Side-chain edits to a minibinder against an ArsR/SmtB family transcription factor

The target is a metalloregulator ArsR/SmtB family transcription factor from Pseudomonadota.

Target sequence: MKSNAAQAAKLMKALGNESRLLILCHLDNKELSVTELNNQVDLSQSALSQHLAILRNDGLVQTRRESQTIYYSLAGDKAKRIIHTLHEMFCPNL

Starting binder sequence: SNEERKKILAAFKDLVRAIADRDGSEESDKAIRKALKKFEKLVDKEPDDDSLRELYDILKDYAQ

The predicted pose of the binder on its target:
């Protein structure tokens, strides 16, 4: 199980990565499939999948399967609050 | 929507990068304190923004 310091470092690394920050902002208060996320971000599908795997392994996103589709959403109460504030401040139209 | 938002975002990015790069050295700790102080000054200019204050409080906890 990860310590608070280790979780903080993982969150900060994600927030400092431009692609992962953008992905997290798109997931503010919603669920999106990989296809829906790929339509919103300028990344190859393989690069997007790698970012999502990192975020999921770090506990920052979670998945839900519905039929043949996997949906991603934010995980973690503190992370959700930080992402919501960033979304409202910098990307209000997302 | 203005120059103040851009300054806040830049200071936020500097602070999260400093925290992420923490290695236990005095040099990295000083970088975090400097970035935190810069962010705090910008947050203090927006005293009625409760969400921004909450963001600062969370980052301050991580910085310590």
């Amino acid at each position: 199980m990860k310590s608070n310091a280790a979780q903080a470092a993982k969150l900060m690394k994600a927030l400092g990565n431009e692609s992962r920050l953008l992905i997290l902002c798109h997931l503010d208060n919603k669920e999106l499939s990989v296809t829906e996320l790929n339509n919103q971000v300028d990344l190859s599908q393989s690069a997007l999948s790698q970012h999502l795997a990192i975020l999921r392994n770090d506990g920052l996103v979670q998945t839900r399967r519905e039929s043949q589709t996997i949906y991603y959403s934010l995980a973690g109460d503190k992370a959700k609050r930080i992402i919501h504030t960033l979304h409202e401040m910098f990307c209000p139209n997302l | 929507s203005n120059e103040e938002r851009k300054k806040i975002l830049a200071a936020f990015k500097d602070l999260v990068r400093a925290i992420a790069d923490r290695d236990g050295s005095e040099e990295s700790d000083k970088a975090i304190r400097k970035a935190l102080k810069k962010f705090e000054k910008l947050v203090d200019k927006e005293p009625d923004d409760d969400s921004l204050r909450e963001l600062y409080d969370i980052l301050k906890d991580y910085a310590q």

All structures and effects on binding described here are computed rather than measured, and reflect how a prediction judges the interface.

1. The first step changes binder arginine 5 to glutamine in helix 1, where the arginine only grazes the target's Met89 and Phe90. The edit is predicted to make no real difference and is not kept. Gln5 hydrogen-bonds to the backbone of Met89 and rests against Phe90, without evident benefit in this design.

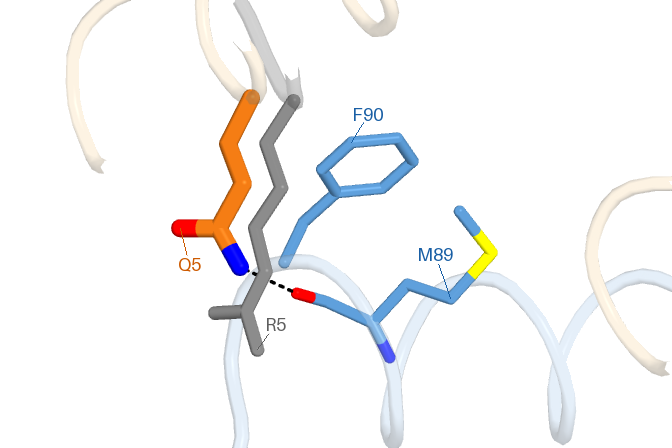
Arginine 5 to glutamine beside target Met89 and Phe90, with the old side chain gray, the new one orange and target residues blue. Dashes in these pictures mark polar contacts in a single prediction; the text counts only contacts that most of the models share.

2. In helix 3, the edit is serine 51 to glutamine; the serine lightly brushes the target's Thr85 and Glu88. The variant comes out level in the prediction, so the starting design remains the running best. Gln51 leans on Glu88, and binder Tyr62 reaches target Ile82, but these contacts appear to add little.

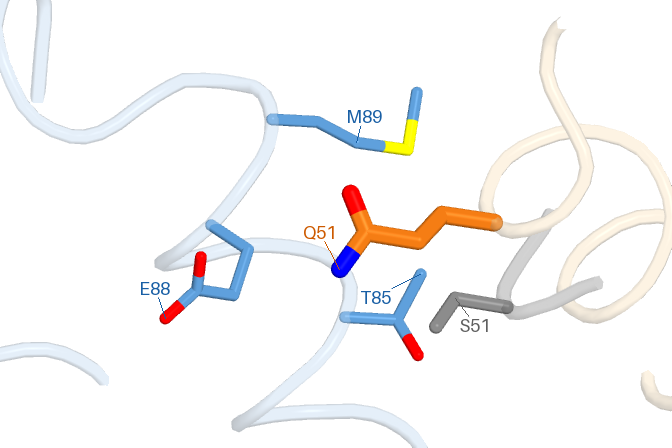
Serine 51 to glutamine, with target Thr85, Glu88 and Met89.

3. Changing glutamate 54 to arginine reverses the charge of a helix 3 residue that forms a salt bridge with target Arg81. The design is predicted to bind far more tightly and becomes the running best. Arg54 has no stable partner in this model. Elsewhere, binder Ile8, Arg17 and Ser51 gain contact with target Phe90, Gly16 and Met89, respectively, while binder Leu55 leaves target Thr85 and binder Tyr62 leaves target Leu11. The interface may settle differently, but the contacts do not explain so large a gain.

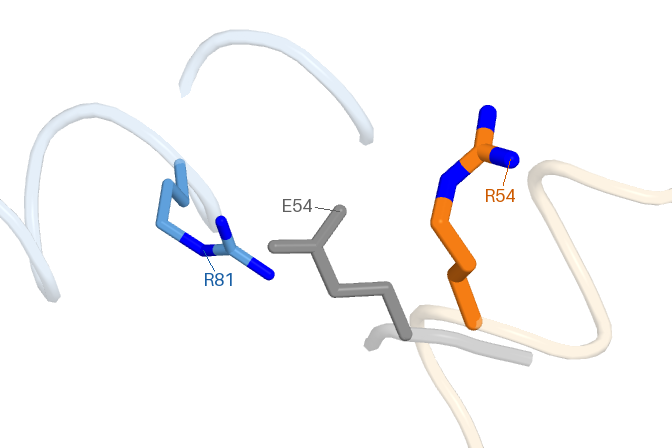
Glutamate 54 to arginine, with target Arg81.

4. The next edit is tyrosine 62 to tryptophan, near the end of helix 3, where the tyrosine lies against target Ala8 and Met12. It is computed to be unfavorable and is dropped. Trp62 touches target Asn4, Gln7, Ala8, Leu11, Lys78 and Ile82, and its backbone hydrogen-bonds to Asn4. However, the binder shifts, and helix 1 gains some contacts while losing others with target Leu15, Gly16 and Phe90. The larger ring probably fits only at the expense of the overall pose.

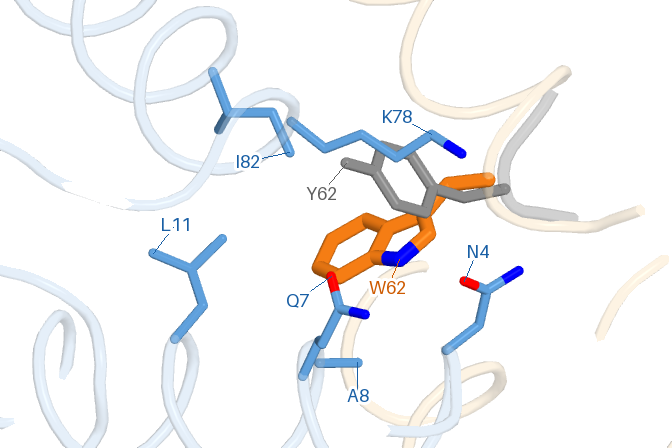
Tyrosine 62 to tryptophan, with the old binder laid onto the new pose beside target Asn4, Gln7, Ala8, Leu11, Lys78 and Ile82.

5. Arginine 5 to glutamine returns, now in the binder carrying Arg54, where Arg5 sits against target Phe90. The variant comes out ahead in the prediction and is carried forward. Gln5 keeps that contact and adds a hydrogen bond to the backbone of target Met89. The bond plausibly helps, but it also forms in step 1, so its value seems to depend on the rest of the design.

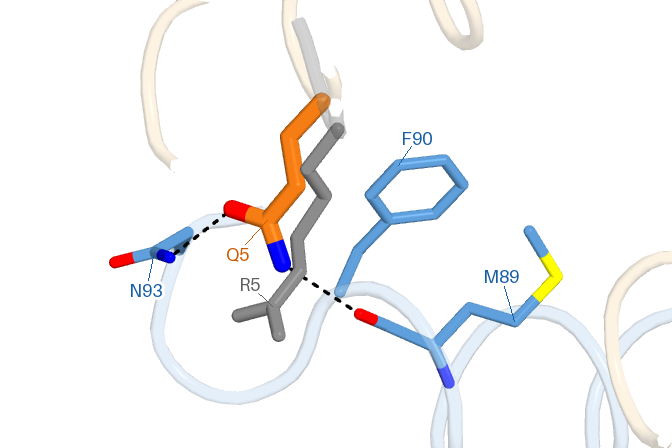
Arginine 5 to glutamine, with target Met89, Phe90 and Asn93.

6. This step changes serine 51 to proline. In the running best, the serine hydrogen-bonds to target Glu88 and touches target Met89. The edit is predicted to be tolerated, with no advantage, and is not kept. Pro51 retains the Met89 contact but has no hydroxyl to offer Glu88, suggesting that this hydrogen bond is dispensable.

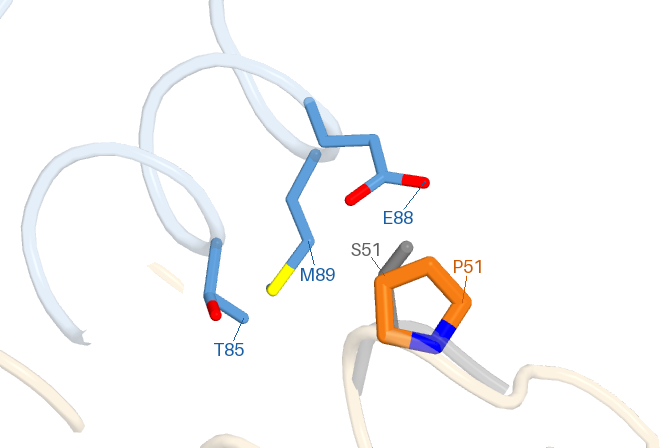
Serine 51 to proline, with target Thr85, Glu88 and Met89.

7. Phenylalanine 12 to valine alters a helix 1 residue nestled against the target's Leu15 and Leu86. The variant is predicted to bind far more weakly, and Phe12 stays. Val12 makes no lasting target contact, and binder Lys13 and Arg17 lose their hold on target Glu18 and Gly16, although binder Leu55 regains target Thr85. Valine is probably too short to reach the leucines, loosening this stretch of helix.

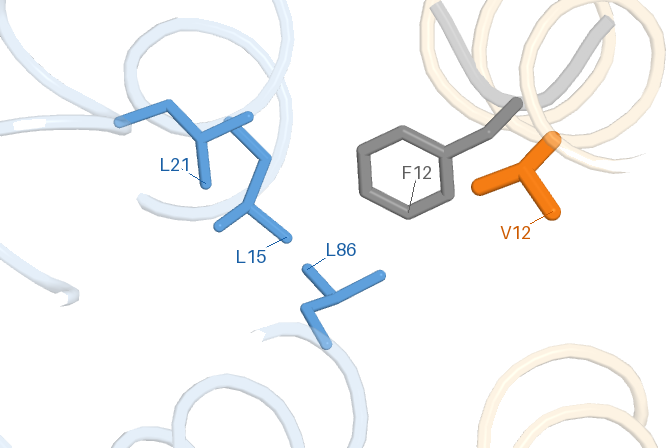
Phenylalanine 12 to valine, with target Leu15, Leu21 and Leu86.

8. At the neighboring position, lysine 13 to tyrosine replaces a residue that forms a salt bridge with target Glu18. The edit is predicted to be advantageous and joins the running best. Tyr13 spreads across target Gly16, Glu18 and Leu21. Covering this partly nonpolar surface with a ring is likely worth more than a charge pair that competes with water.

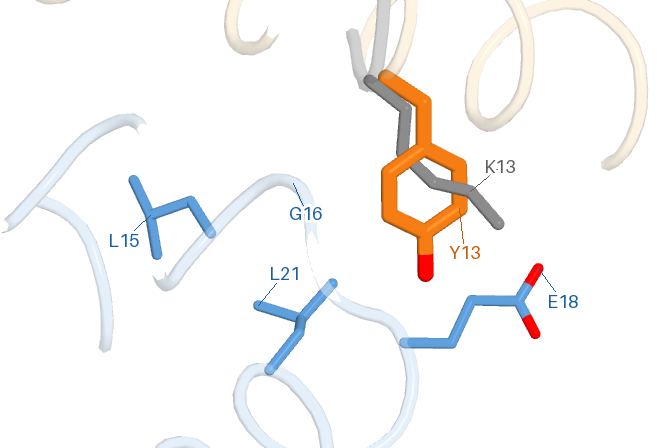
Lysine 13 to tyrosine, with target Leu15, Gly16, Glu18 and Leu21.

9. The edit here is tyrosine 62 to glutamine, at a ring that now contacts target Ala8, Leu11 and Met12. The variant comes out far behind in the prediction and is discarded. The binder can no longer be placed reliably, so no new contacts can be described. A flexible polar amide is presumably a poor match for this hydrophobic patch.

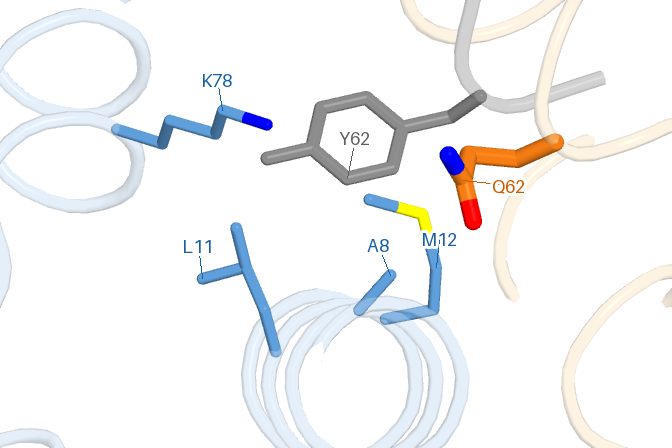
Tyrosine 62 to glutamine, with target Ala8, Leu11, Met12 and Lys78.

10. Tyrosine 62 to methionine replaces the same ring, still lying on target Ala8, Leu11 and Met12. It is computed to be strongly unfavorable, and the tyrosine is retained. Met62 reaches only Met12, and binder Leu55 parts from target Ile82. Hydrophobic character alone seems insufficient; taken with the tryptophan and glutamine results, this points to a need for a ring of about tyrosine's size.

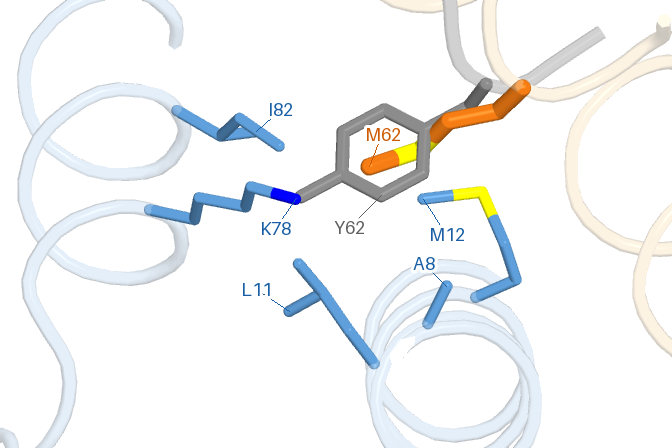
Tyrosine 62 to methionine, with target Ala8, Leu11, Met12, Lys78 and Ile82.

11. Back in helix 1, phenylalanine 12 to leucine changes the side chain that meets target Leu15 and Leu86. The edit is predicted to be severely damaging and is not adopted. The modelled placement is too uncertain to assign contacts. Together with the valine result, this suggests that smaller aliphatic groups cannot fill the space the phenyl ring occupies.

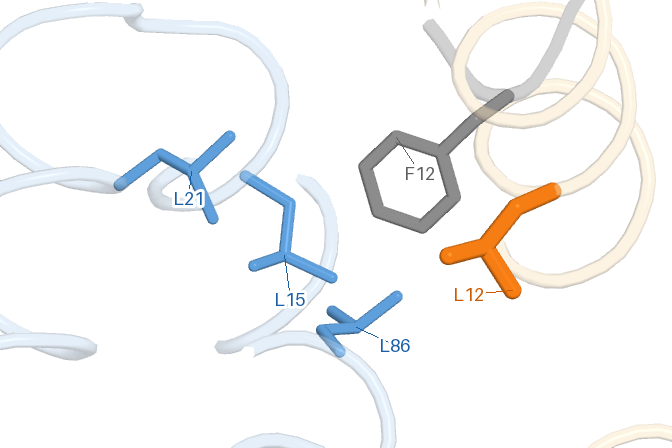
Phenylalanine 12 to leucine, with target Leu15, Leu21 and Leu86.

12. Next comes glutamine 5 to valine, where the glutamine hydrogen-bonds to the backbone of target Met89. Binding is predicted to be weaker, so Gln5 remains. Val5 touches target Phe90, but its side chain cannot form a hydrogen bond. As with arginine in step 5, contact with Phe90 alone appears less useful than the bond to the backbone.

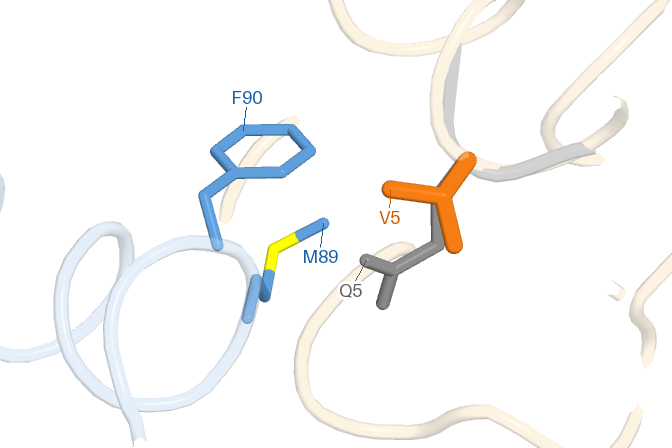
Glutamine 5 to valine, with target Met89 and Phe90.

13. Tyrosine 13 to leucine exchanges the residue covering target Gly16, Glu18 and Leu21. The variant falls behind the running best in the prediction and is set aside. Leu13 still meets Gly16 and Glu18 but misses Leu21, which suggests that reaching this target leucine is part of the tyrosine's advantage.

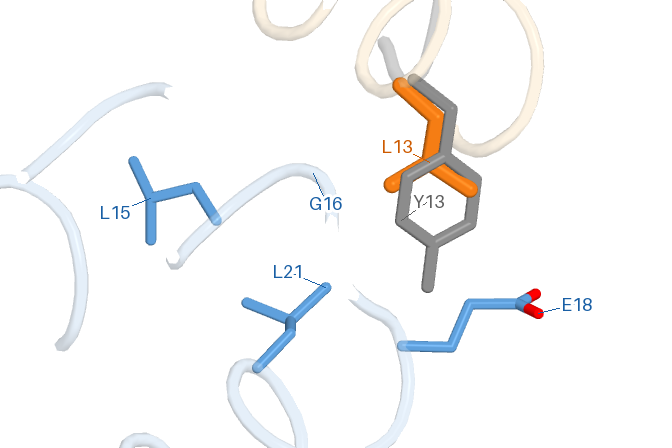
Tyrosine 13 to leucine, with target Leu15, Gly16, Glu18 and Leu21.

14. In helix 2, lysine 41 to arginine involves a residue with no persistent target contact. The edit is computed to be neutral and is not kept. Arg41 likewise stays clear of the target and preserves the charge, so the interface probably feels little change.

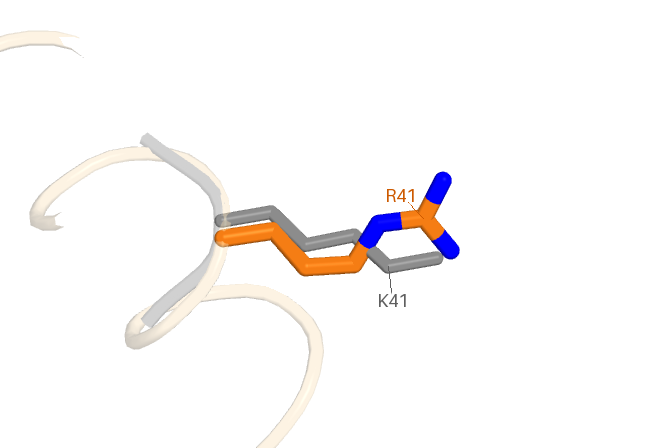
Lysine 41 to arginine, with no target residue close enough to draw.

15. Leucine 9 to valine edits a helix 1 residue that rests on target Phe90. The design is predicted to bind more weakly, and Leu9 is retained. Val9 still touches Phe90, but binder Phe12 now also contacts that ring and loses target Leu15. The shorter side chain may leave room that draws Phe12 out of position; valine's lower helix propensity could also contribute.

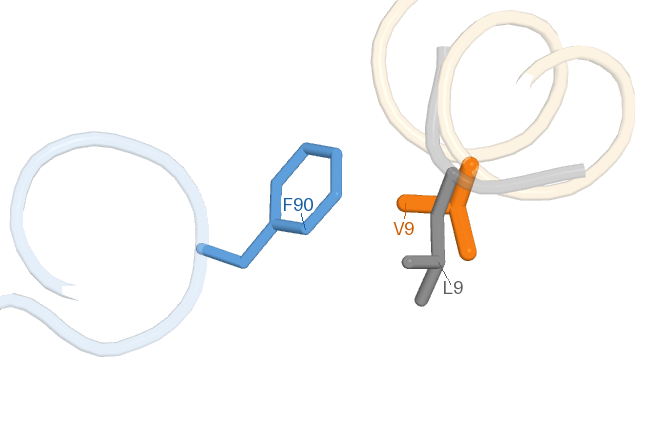
Leucine 9 to valine, with target Phe90.

16. Aspartate 57 to glutamate lengthens a helix 3 residue that has no regular partner on the target. Predicted binding is essentially unchanged, and the running best stands. Glu57 also finds no stable contact, which probably explains why the extra methylene matters so little.

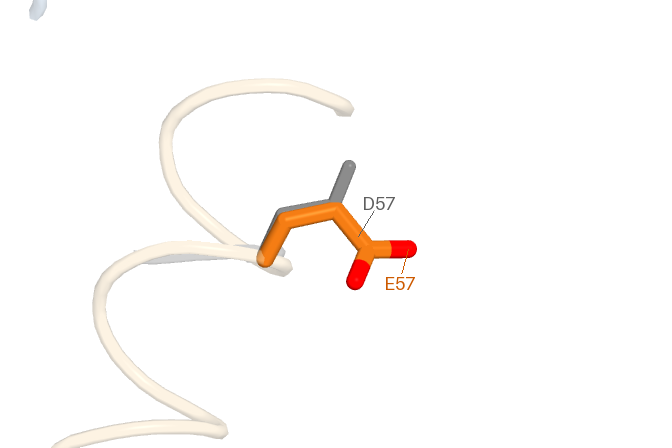
Aspartate 57 to glutamate, with no target residue near enough to show.

The best design overall is the one reached in step 8, combining glutamate 54 to arginine, arginine 5 to glutamine and lysine 13 to tyrosine. It is predicted to bind far more tightly than the starting design, and its interface is modelled with confidence.

Final binder sequence: SNEEQKKILAAFYDLVRAIADRDGSEESDKAIRKALKKFEKLVDKEPDDDSLRRLYDILKDYAQ

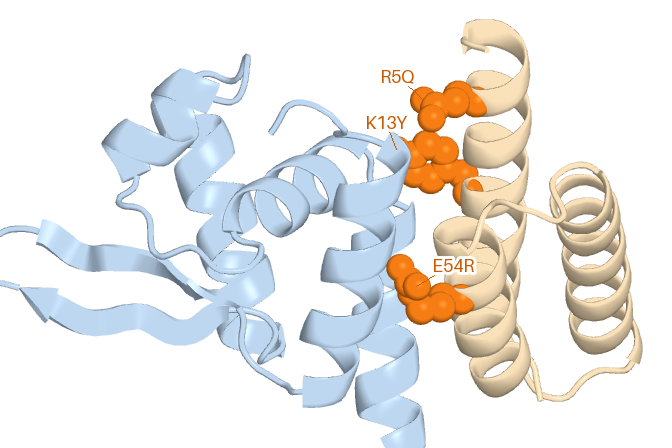
The final complex, with the target pale blue, the binder pale orange and the side chains that differ from the start as orange spheres.

The predictions favor a binder whose helices 1 and 3 cover the target's hydrophobic surface with well-fitted aromatic rings: phenylalanine at 12 against target Leu15 and Leu86, tyrosine at 62 against target Ala8, Leu11 and Met12, and tyrosine at 13 reaching target Leu21. Leucine is preferred to valine at 9, beside target Phe90. Binder Val16, Ile19, Ala20, Leu52, Leu55, Ile58 and Leu59 complete the nonpolar face around target Met12, Ile82 and Met89, although no edit tests them.

Among polar positions, the predictions favor arginine over glutamate at 54 and, with that in place, glutamine at 5 to bond with the backbone of target Met89. In the final model, binder Arg54 forms a salt bridge with target Glu88, a possible reason for its benefit, though one not seen when the edit is first made. Binder positions 41, 51 and 57 tolerate the substitutions tried. The edits to avoid are nonaromatic replacements at 12 and 62 above all, then tryptophan at 62 and shorter aliphatic side chains at 5, 9 and 13.